Interviewer: The target is a Geobacteraceae protein containing an MgtE magnesium transporter intracellular domain: MKRVARVLTCAVLMLLWLSSHGSTSLRKTAMAANPQPAKPAGEAAAGSYQASSPKTAQDEAEGLEIRRQQLAEKEAALNAKELELKKSTARLDARINEINAAKKSLDDSLSTKKKVESERYVKMLKMFKKMRPEESAKLMDKLEEDVAIEMLNKLDQKTTLKLIPYLNQPRVLKWVKENLRADR

The starting minibinder has 72 residues: GRARRLRRSARIARLARPILRVLRRMIARDPSARDFAREVIDIMRESFRRRGFDSPRDRRWLERAARDLLRA

Predicted structure:
Amino acid sequence: MKRVARVLTCAVLMLLWLSSHGSTSLRKTAMAANPQPAKPAGEAAAGSYQASSPKTAQDEAEGLEIRRQQLAEKEAALNAKELELKKSTARLDARINEINAAKKSLDDSLSTKKKVESERYVKMLKMFKKMRPEESAKLMDKLEEDVAIEMLNKLDQKTTLKLIPYLNQPRVLKWVKENLRADR
Amino acid sequence: GRARRLRRSARIARLARPILRVLRRMIARDPSARDFAREVIDIMRESFRRRGFDSPRDRRWLERAARDLLRA
């Protein structure tokens, strides 16, 4: 429970972090880059523009370009990381689907096996009920002990009591012992 | 309590009495079945003791039934 809550919290924080990084870069650069070209209206303003030091204006433009390159590299790195996370998530989803399909296939196989075994047991019980007690006991004695005792437990009491005189005595003792034990 | 004890007693009588009847028939046909009947009765005694369901009435019933059975 607590480990699942931590994973979900980390995922939410990561999504919020990604959302905030995606929204920050669009407006600042456009506003800062273009205030000067909008006002070439007067020649007196234009003359003052050239009187300033060319080295200072060149240094500012160089600094802005370096910053622009750094932001572009960061954005490319974030995009590459986002793509890798999408790929990783898709692989995990595919693996989860494969595991779920395998689990379902296994569950279906186990359920089918239980049904077939149950139906076979019911058919055998019907046969033992219809057979004469002597013949039924002979056949039951050929079965493995654990199988024979389970069948005796599944038969109605009246039928089982008819078999007792003809069954292997050690098996009857084991059956009696199990049926007279404390309830479970 | 009392209800649980009565249900256990009824279950034992429901299974033990028919088994003892079958054992009586087996002994009537073949007296050597008496040894087998003793083993079944020993299992019944142990089951009564293990359950903590060892009322003097149930014990007296079982011992009386065993005496009558093995005498035959």
């Amino acid at each position: 429970m607590k480990r699942v809550a931590r994973v979900l919290t980390c995922a939410v924080l990561m999504l919020l972090w990604l959302s905030s990084h995606g929204s920050t870069s669009l407006r600042k650069t456009a506003m800062a880059a273009n205030p000067q070209p909008a006002k070439p209206a007067g020649e007196a303003a234009a003359g003052s523009y050239q009187a300033s030091s060319p080295k200072t204006a060149q240094d500012e433009a160089e600094g802005l370009e370096i910053r622009r390159q750094q932001l572009a590299e960061k954005e490319a790195a974030l995009n590459a990381k986002e793509l890798e996370l999408k790929k990783s998530t898709a692989r995990l989803d595919a693996r989860i689907n494969e595991i779920n399909a395998a689990k379902k296939s296994l569950d279906d196989s186990l359920s089918t096996k239980k049904k077939v075994e149950s139906e076979r047991y019911v058919k055998m019980l019907k046969m033992f009920k219809k057979m004469r007690p002597e013949e039924s006991a002979k056949l039951m004695d050929k079965l493995e002990e654990d199988v024979a005792i389970e069948m005796l437990n599944k038969l109605d009491q009246k039928t089982t009591l008819k078999l007792i005189p003809y069954l292997n005595q050690p098996r009857v003792l084991k059956w009696v012992k199990e049926n007279l034990r404390a309830d479970r | 309590g009392r209800a649980r004890r009565l249900r256990r007693s009824a279950r034992i009588a429901r299974l033990a009495r028919p088994i003892l009847r079958v054992l009586r028939r087996m002994i009537a046909r073949d007296p050597s079945a008496r040894d087998f009947a003793r083993e079944v009765i020993d299992i019944m005694r142990e089951s009564f003791r293990r359950r903590g369901f060892d009322s003097p009435r149930d014990r007296r019933w079982l011992e009386r039934a065993a005496r009558d059975l093995l005498r035959a």

Where do they meet?

Designer: Two binder helices and a loop lie against the target's largely helical stretch from Q157 onward. Residues numbered above 72 here are always the target's. All structures and outcomes are computed, not measured in an assay.

Interviewer: The best design so far is our reference. The first changes are M to H at position 26 and R to Y at position 51. M26 rests on target P165, while loop residue R51 touches L180 through A182 and hydrogen-bonds to the backbone there. True or false: predicted binding changes very little.

Designer: False; it deteriorates. No reliable bound arrangement emerges, and either change could be responsible.

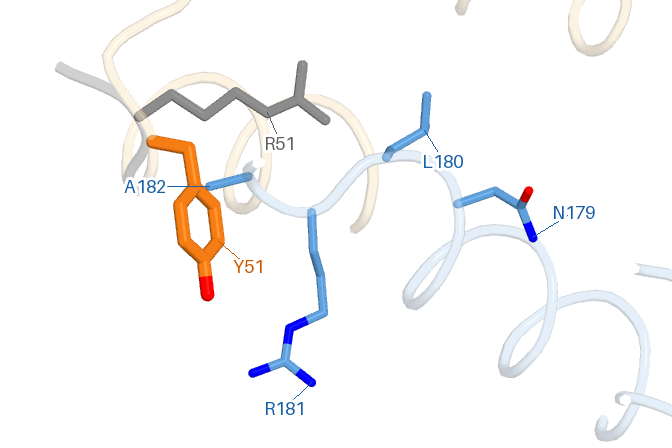
R to Y at position 51, with the old side chain gray, the new one orange and target residues N179 to A182 blue. Throughout, dashed lines are the polar contacts of just the one model drawn; the discussion ignores those that don't recur across predictions.

Interviewer: M44, on the second helix, contacts target L180. With M to A at position 44, which way would predicted binding move?

Designer: Downward, most likely. Alanine is presumably too short to cover that leucine.

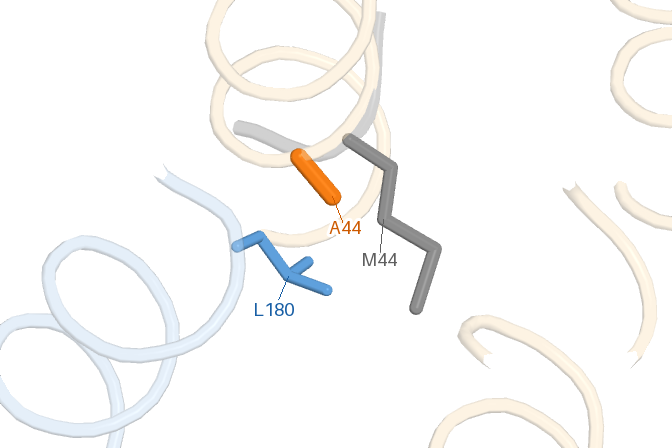
M to A at position 44, beside target L180.

Interviewer: S47 touches target L180 and, like R51, hydrogen-bonds to its backbone. Characterise S to F at position 47 with R to A at position 51.

Designer: Unfavourable: modelled binding suffers. Neither replacement side chain can donate a hydrogen bond, which may explain it, though their effects are not separated.

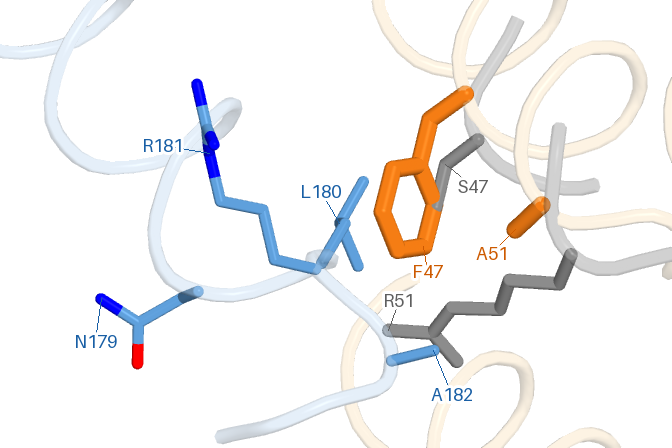
S to F at position 47 and R to A at position 51, near target N179 to A182.

Interviewer: On the first helix, I19 grazes target L161, W175 and V176, while V22 sits against L161, I164 and P165. Does I to V at position 19 with V to I at position 22 outperform the reference?

Designer: No, it is predicted to underperform. Both residues stay hydrophobic, so shape is the likely issue.

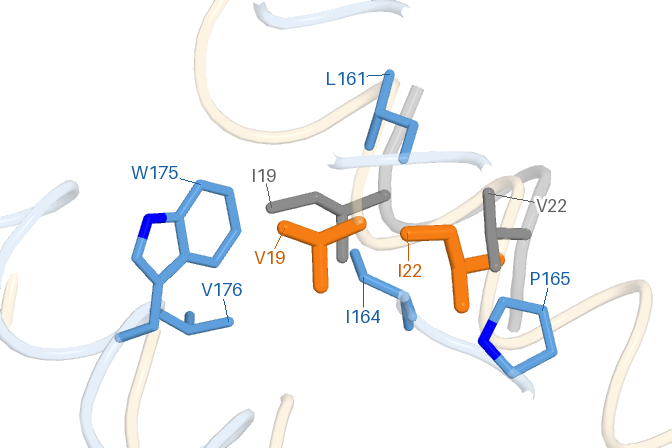
I to V at position 19 and V to I at position 22, among target L161, I164, P165, W175 and V176.

Interviewer: Next come F to W at position 36 and S to L at position 47. F36, on the second helix, lies against target Q169, V172 and L173, and S47 bonds to L180. True or false: predicted binding hardly shifts.

Designer: False; it weakens. Tryptophan may be too bulky, or the serine's hydrogen bond may be missed.

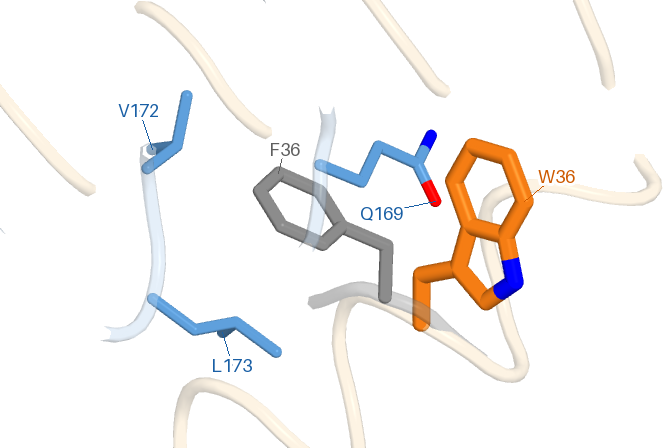
F to W at position 36, by target Q169, V172 and L173.

Interviewer: Suppose the reference acquires V to R at position 22 and M to L at position 44, altering contacts with the target's L161 patch and L180 respectively. Where would binding go?

Designer: Down, by the prediction. Arginine plausibly suits that nonpolar patch poorly, but the leucine could also contribute.

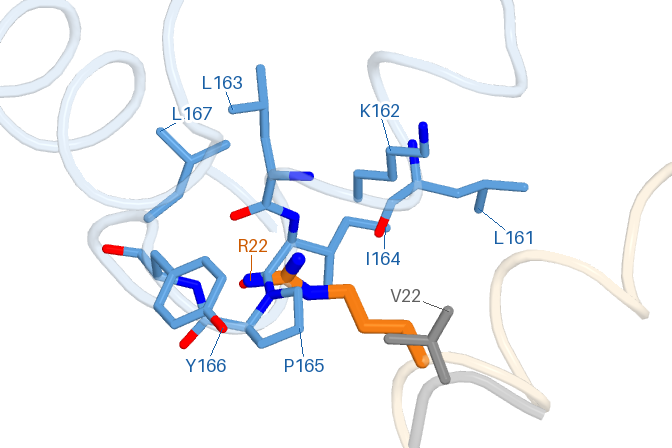
V to R at position 22, alongside target L161 to L167.

Interviewer: Characterise I to V at position 19 alone, where isoleucine skims target L161, W175 and V176.

Designer: Neutral: computed binding is about the same, so the reference stays. Valine brushes L161 and I164. This suggests that the earlier paired loss involves isoleucine at position 22.

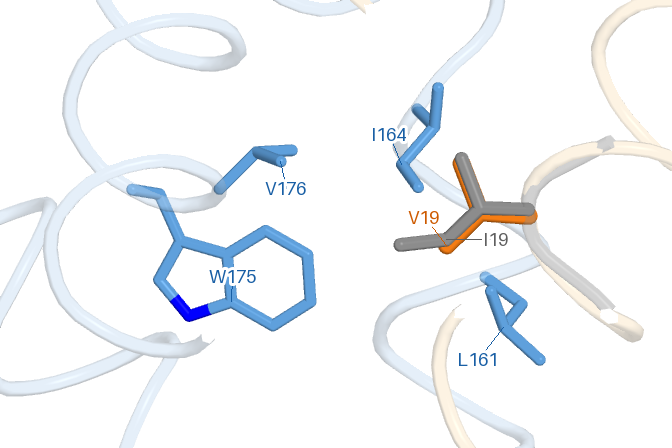
I to V at position 19, near target L161, I164, W175 and V176.

Interviewer: The binder's G1 has no lasting target contact. Does G to S at position 1 beat the reference?

Designer: Yes, it is predicted to bind better and becomes the reference. Serine makes no lasting contact either, so the contacts do not explain the gain.

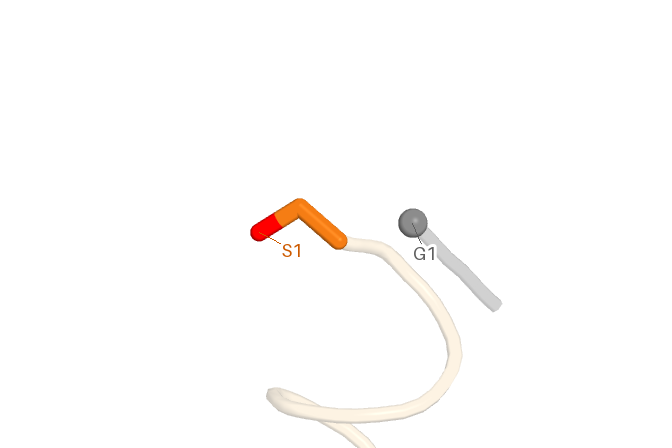
G to S at position 1, with no target residue close enough to draw.

Interviewer: Now I to L at position 19 comes with R to Q at position 50. I19 touches the target lightly, and loop residue R50 has no consistent partner. True or false: predicted binding changes very little.

Designer: False; it improves, and both changes carry forward. L19 settles against target V176. Binder R14 gains a backbone hydrogen bond to Q157, L15 trades N179 for W175, and V40 loosens from L173. Leucine's different branching may fit better, though glutamine could share the credit.

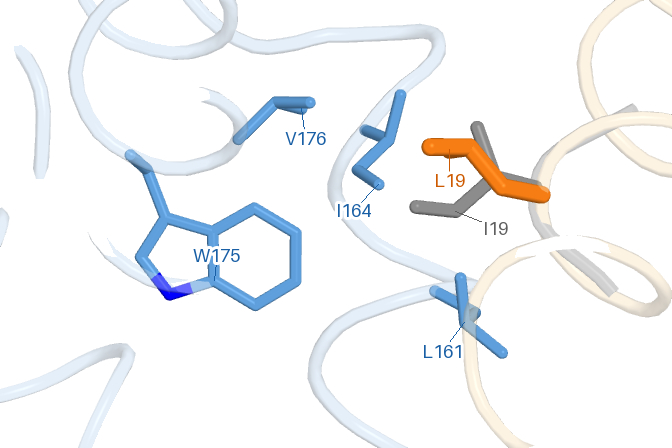
I to L at position 19, near target L161, I164, W175 and V176.

Interviewer: R51 still hydrogen-bonds to the backbone of target L180. Where would R to N at position 51 move predicted binding?

Designer: Probably nowhere, and the change is not kept. Asparagine rests against A182 instead, suggesting that arginine's bond is dispensable.

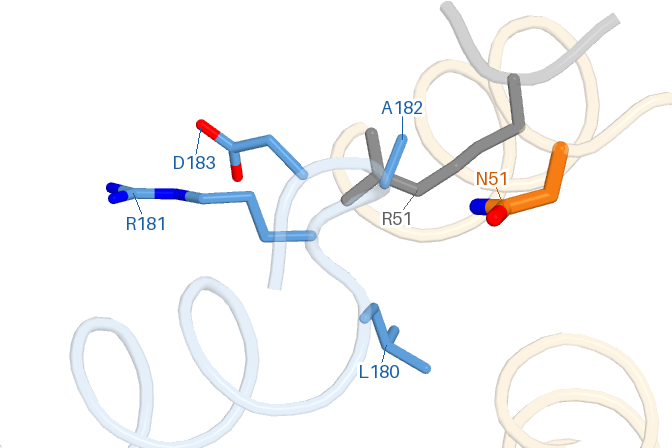
R to N at position 51, beside target L180 to D183.

Interviewer: Characterise L to M at position 19 with F to H at position 36. L19 contacts target V176, and F36 covers Q169, V172 and L173.

Designer: Strongly unfavourable: modelled binding suffers badly, with no dependable placement of the binder. The smaller, more polar histidine may cover that surface poorly, but methionine's part is unresolved.

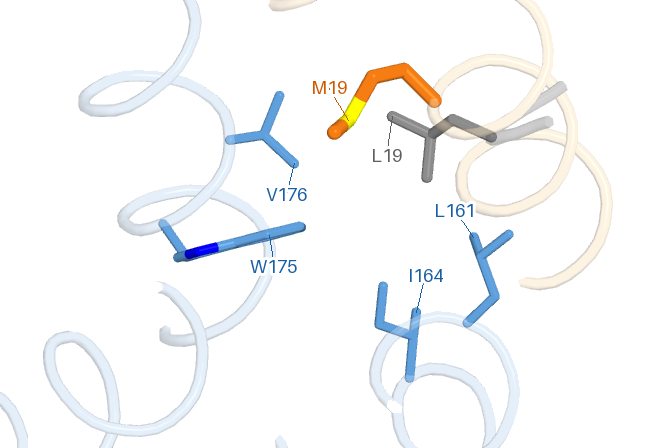
L to M at position 19, near target L161, I164, W175 and V176.

Interviewer: Does L to D at position 19, at that same V176 contact, outperform the reference?

Designer: No, it is predicted to do far worse. Burying a charge among hydrophobic side chains probably costs aspartate its water without supplying a partner.

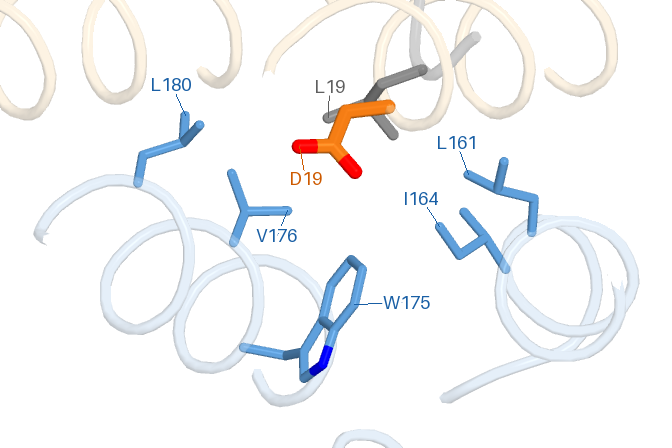
L to D at position 19, among target L161, I164, W175, V176 and L180.

Interviewer: I12, on the first helix, just reaches target L180. True or false: I to V at position 12 makes little difference to predicted binding.

Designer: True, so isoleucine stays. Valine nestles against L180, but either branched side chain seems adequate.

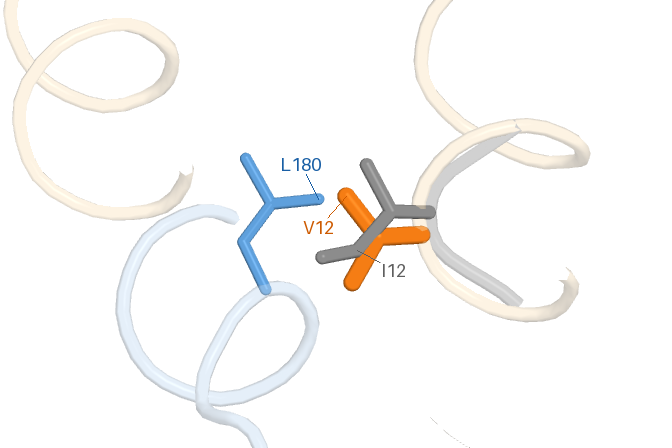
I to V at position 12, beside target L180.

Interviewer: V40, on the second helix, has only glancing contact with target L173 and V176. Which way would V to D at position 40 send binding?

Designer: Sharply downward in the prediction. Even a light contact probably cannot tolerate charge in such nonpolar surroundings, and aspartate may also destabilise the helix.

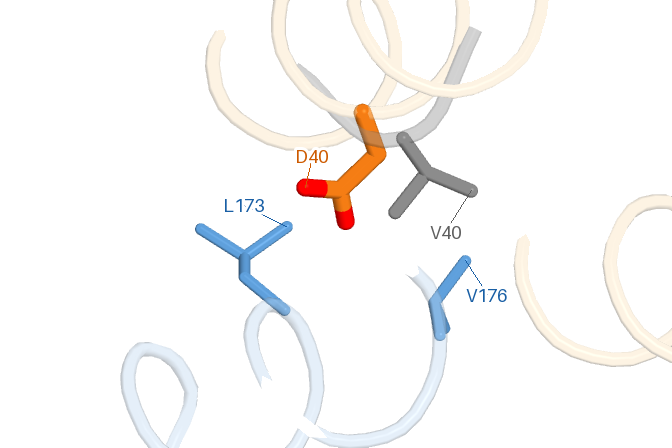
V to D at position 40, by target L173 and V176.

Interviewer: Characterise R to E at position 51, replacing the arginine bonded to target L180's backbone.

Designer: Neutral: expected binding holds level, and arginine stays. E51 touches A182 and hydrogen-bonds with its backbone. Charge seems to matter little at this loop position.

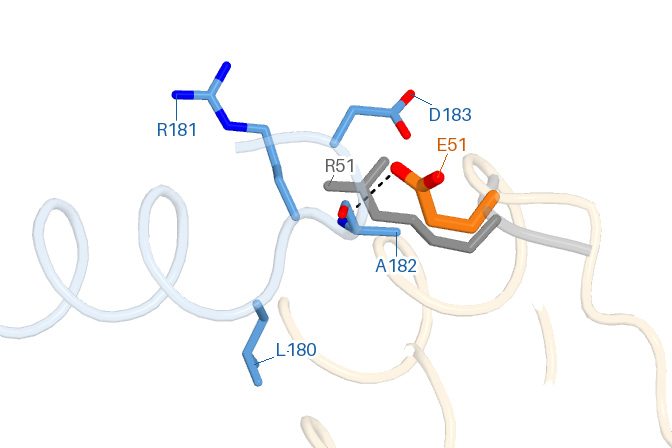
R to E at position 51, beside target L180 to D183.

Interviewer: P18, within the first helix, leans on target L161. Does P to K at position 18 outperform the reference?

Designer: Yes, by a large predicted margin, and it is kept. Lysine retains the L161 contact and hydrogen-bonds to Q157, while binder R14 loses its bond there. Binder I12, L15 and L19 gain contacts with A182, N179 and L161 respectively. Removing proline may make the helix more regular, while lysine offers both a nonpolar stem and a polar tip.

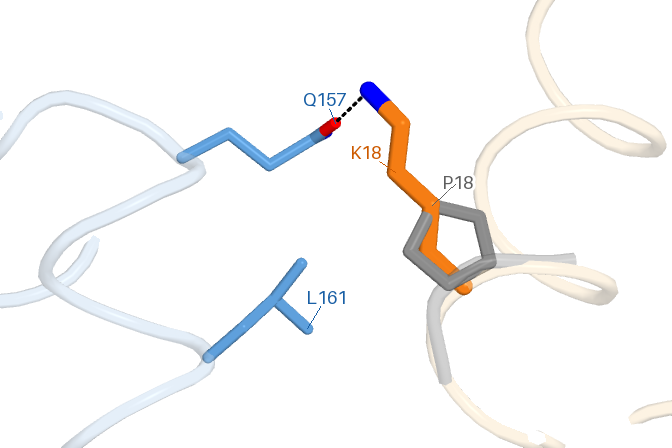
P to K at position 18, near target Q157 and L161.

Interviewer: Which design is best overall?

Designer: The one carrying S1, K18, L19 and Q50, predicted to bind far better than the start, with a confidently modelled interface: SRARRLRRSARIARLARKLLRVLRRMIARDPSARDFAREVIDIMRESFRQRGFDSPRDRRWLERAARDLLRA

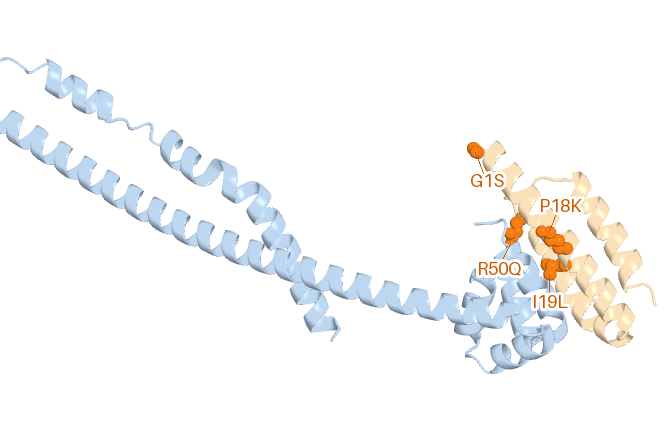
The final complex, with the target pale blue, the binder pale orange and side chains that differ from the start as orange spheres.

Interviewer: What does this target want from a binder?

Designer: The predictions favour a hydrophobic face with polar edges. On the first helix, L15, L19, V22 and M26 together cover target L161, I164, P165, W175, V176 and L180. On the second, F36, I43 and M44 cover V172, L173, V176 and L180. Position 44 prefers methionine's reach to alanine. Leucine at 19, compact valine at 22, phenylalanine at 36 and small, polar serine at 47 also look preferable, though that evidence comes largely from paired changes.

At the edges, lysine is much preferred to proline at 18, where it reaches target Q157. Binder R11, S47, Q50 and G52 hydrogen-bond to the target backbone between N179 and D183. Position 12 tolerates valine, and 51 accepts asparagine or glutamate. The predictions argue most clearly against aspartate at 19 or 40, and more tentatively against extra bulk at 22 or 47.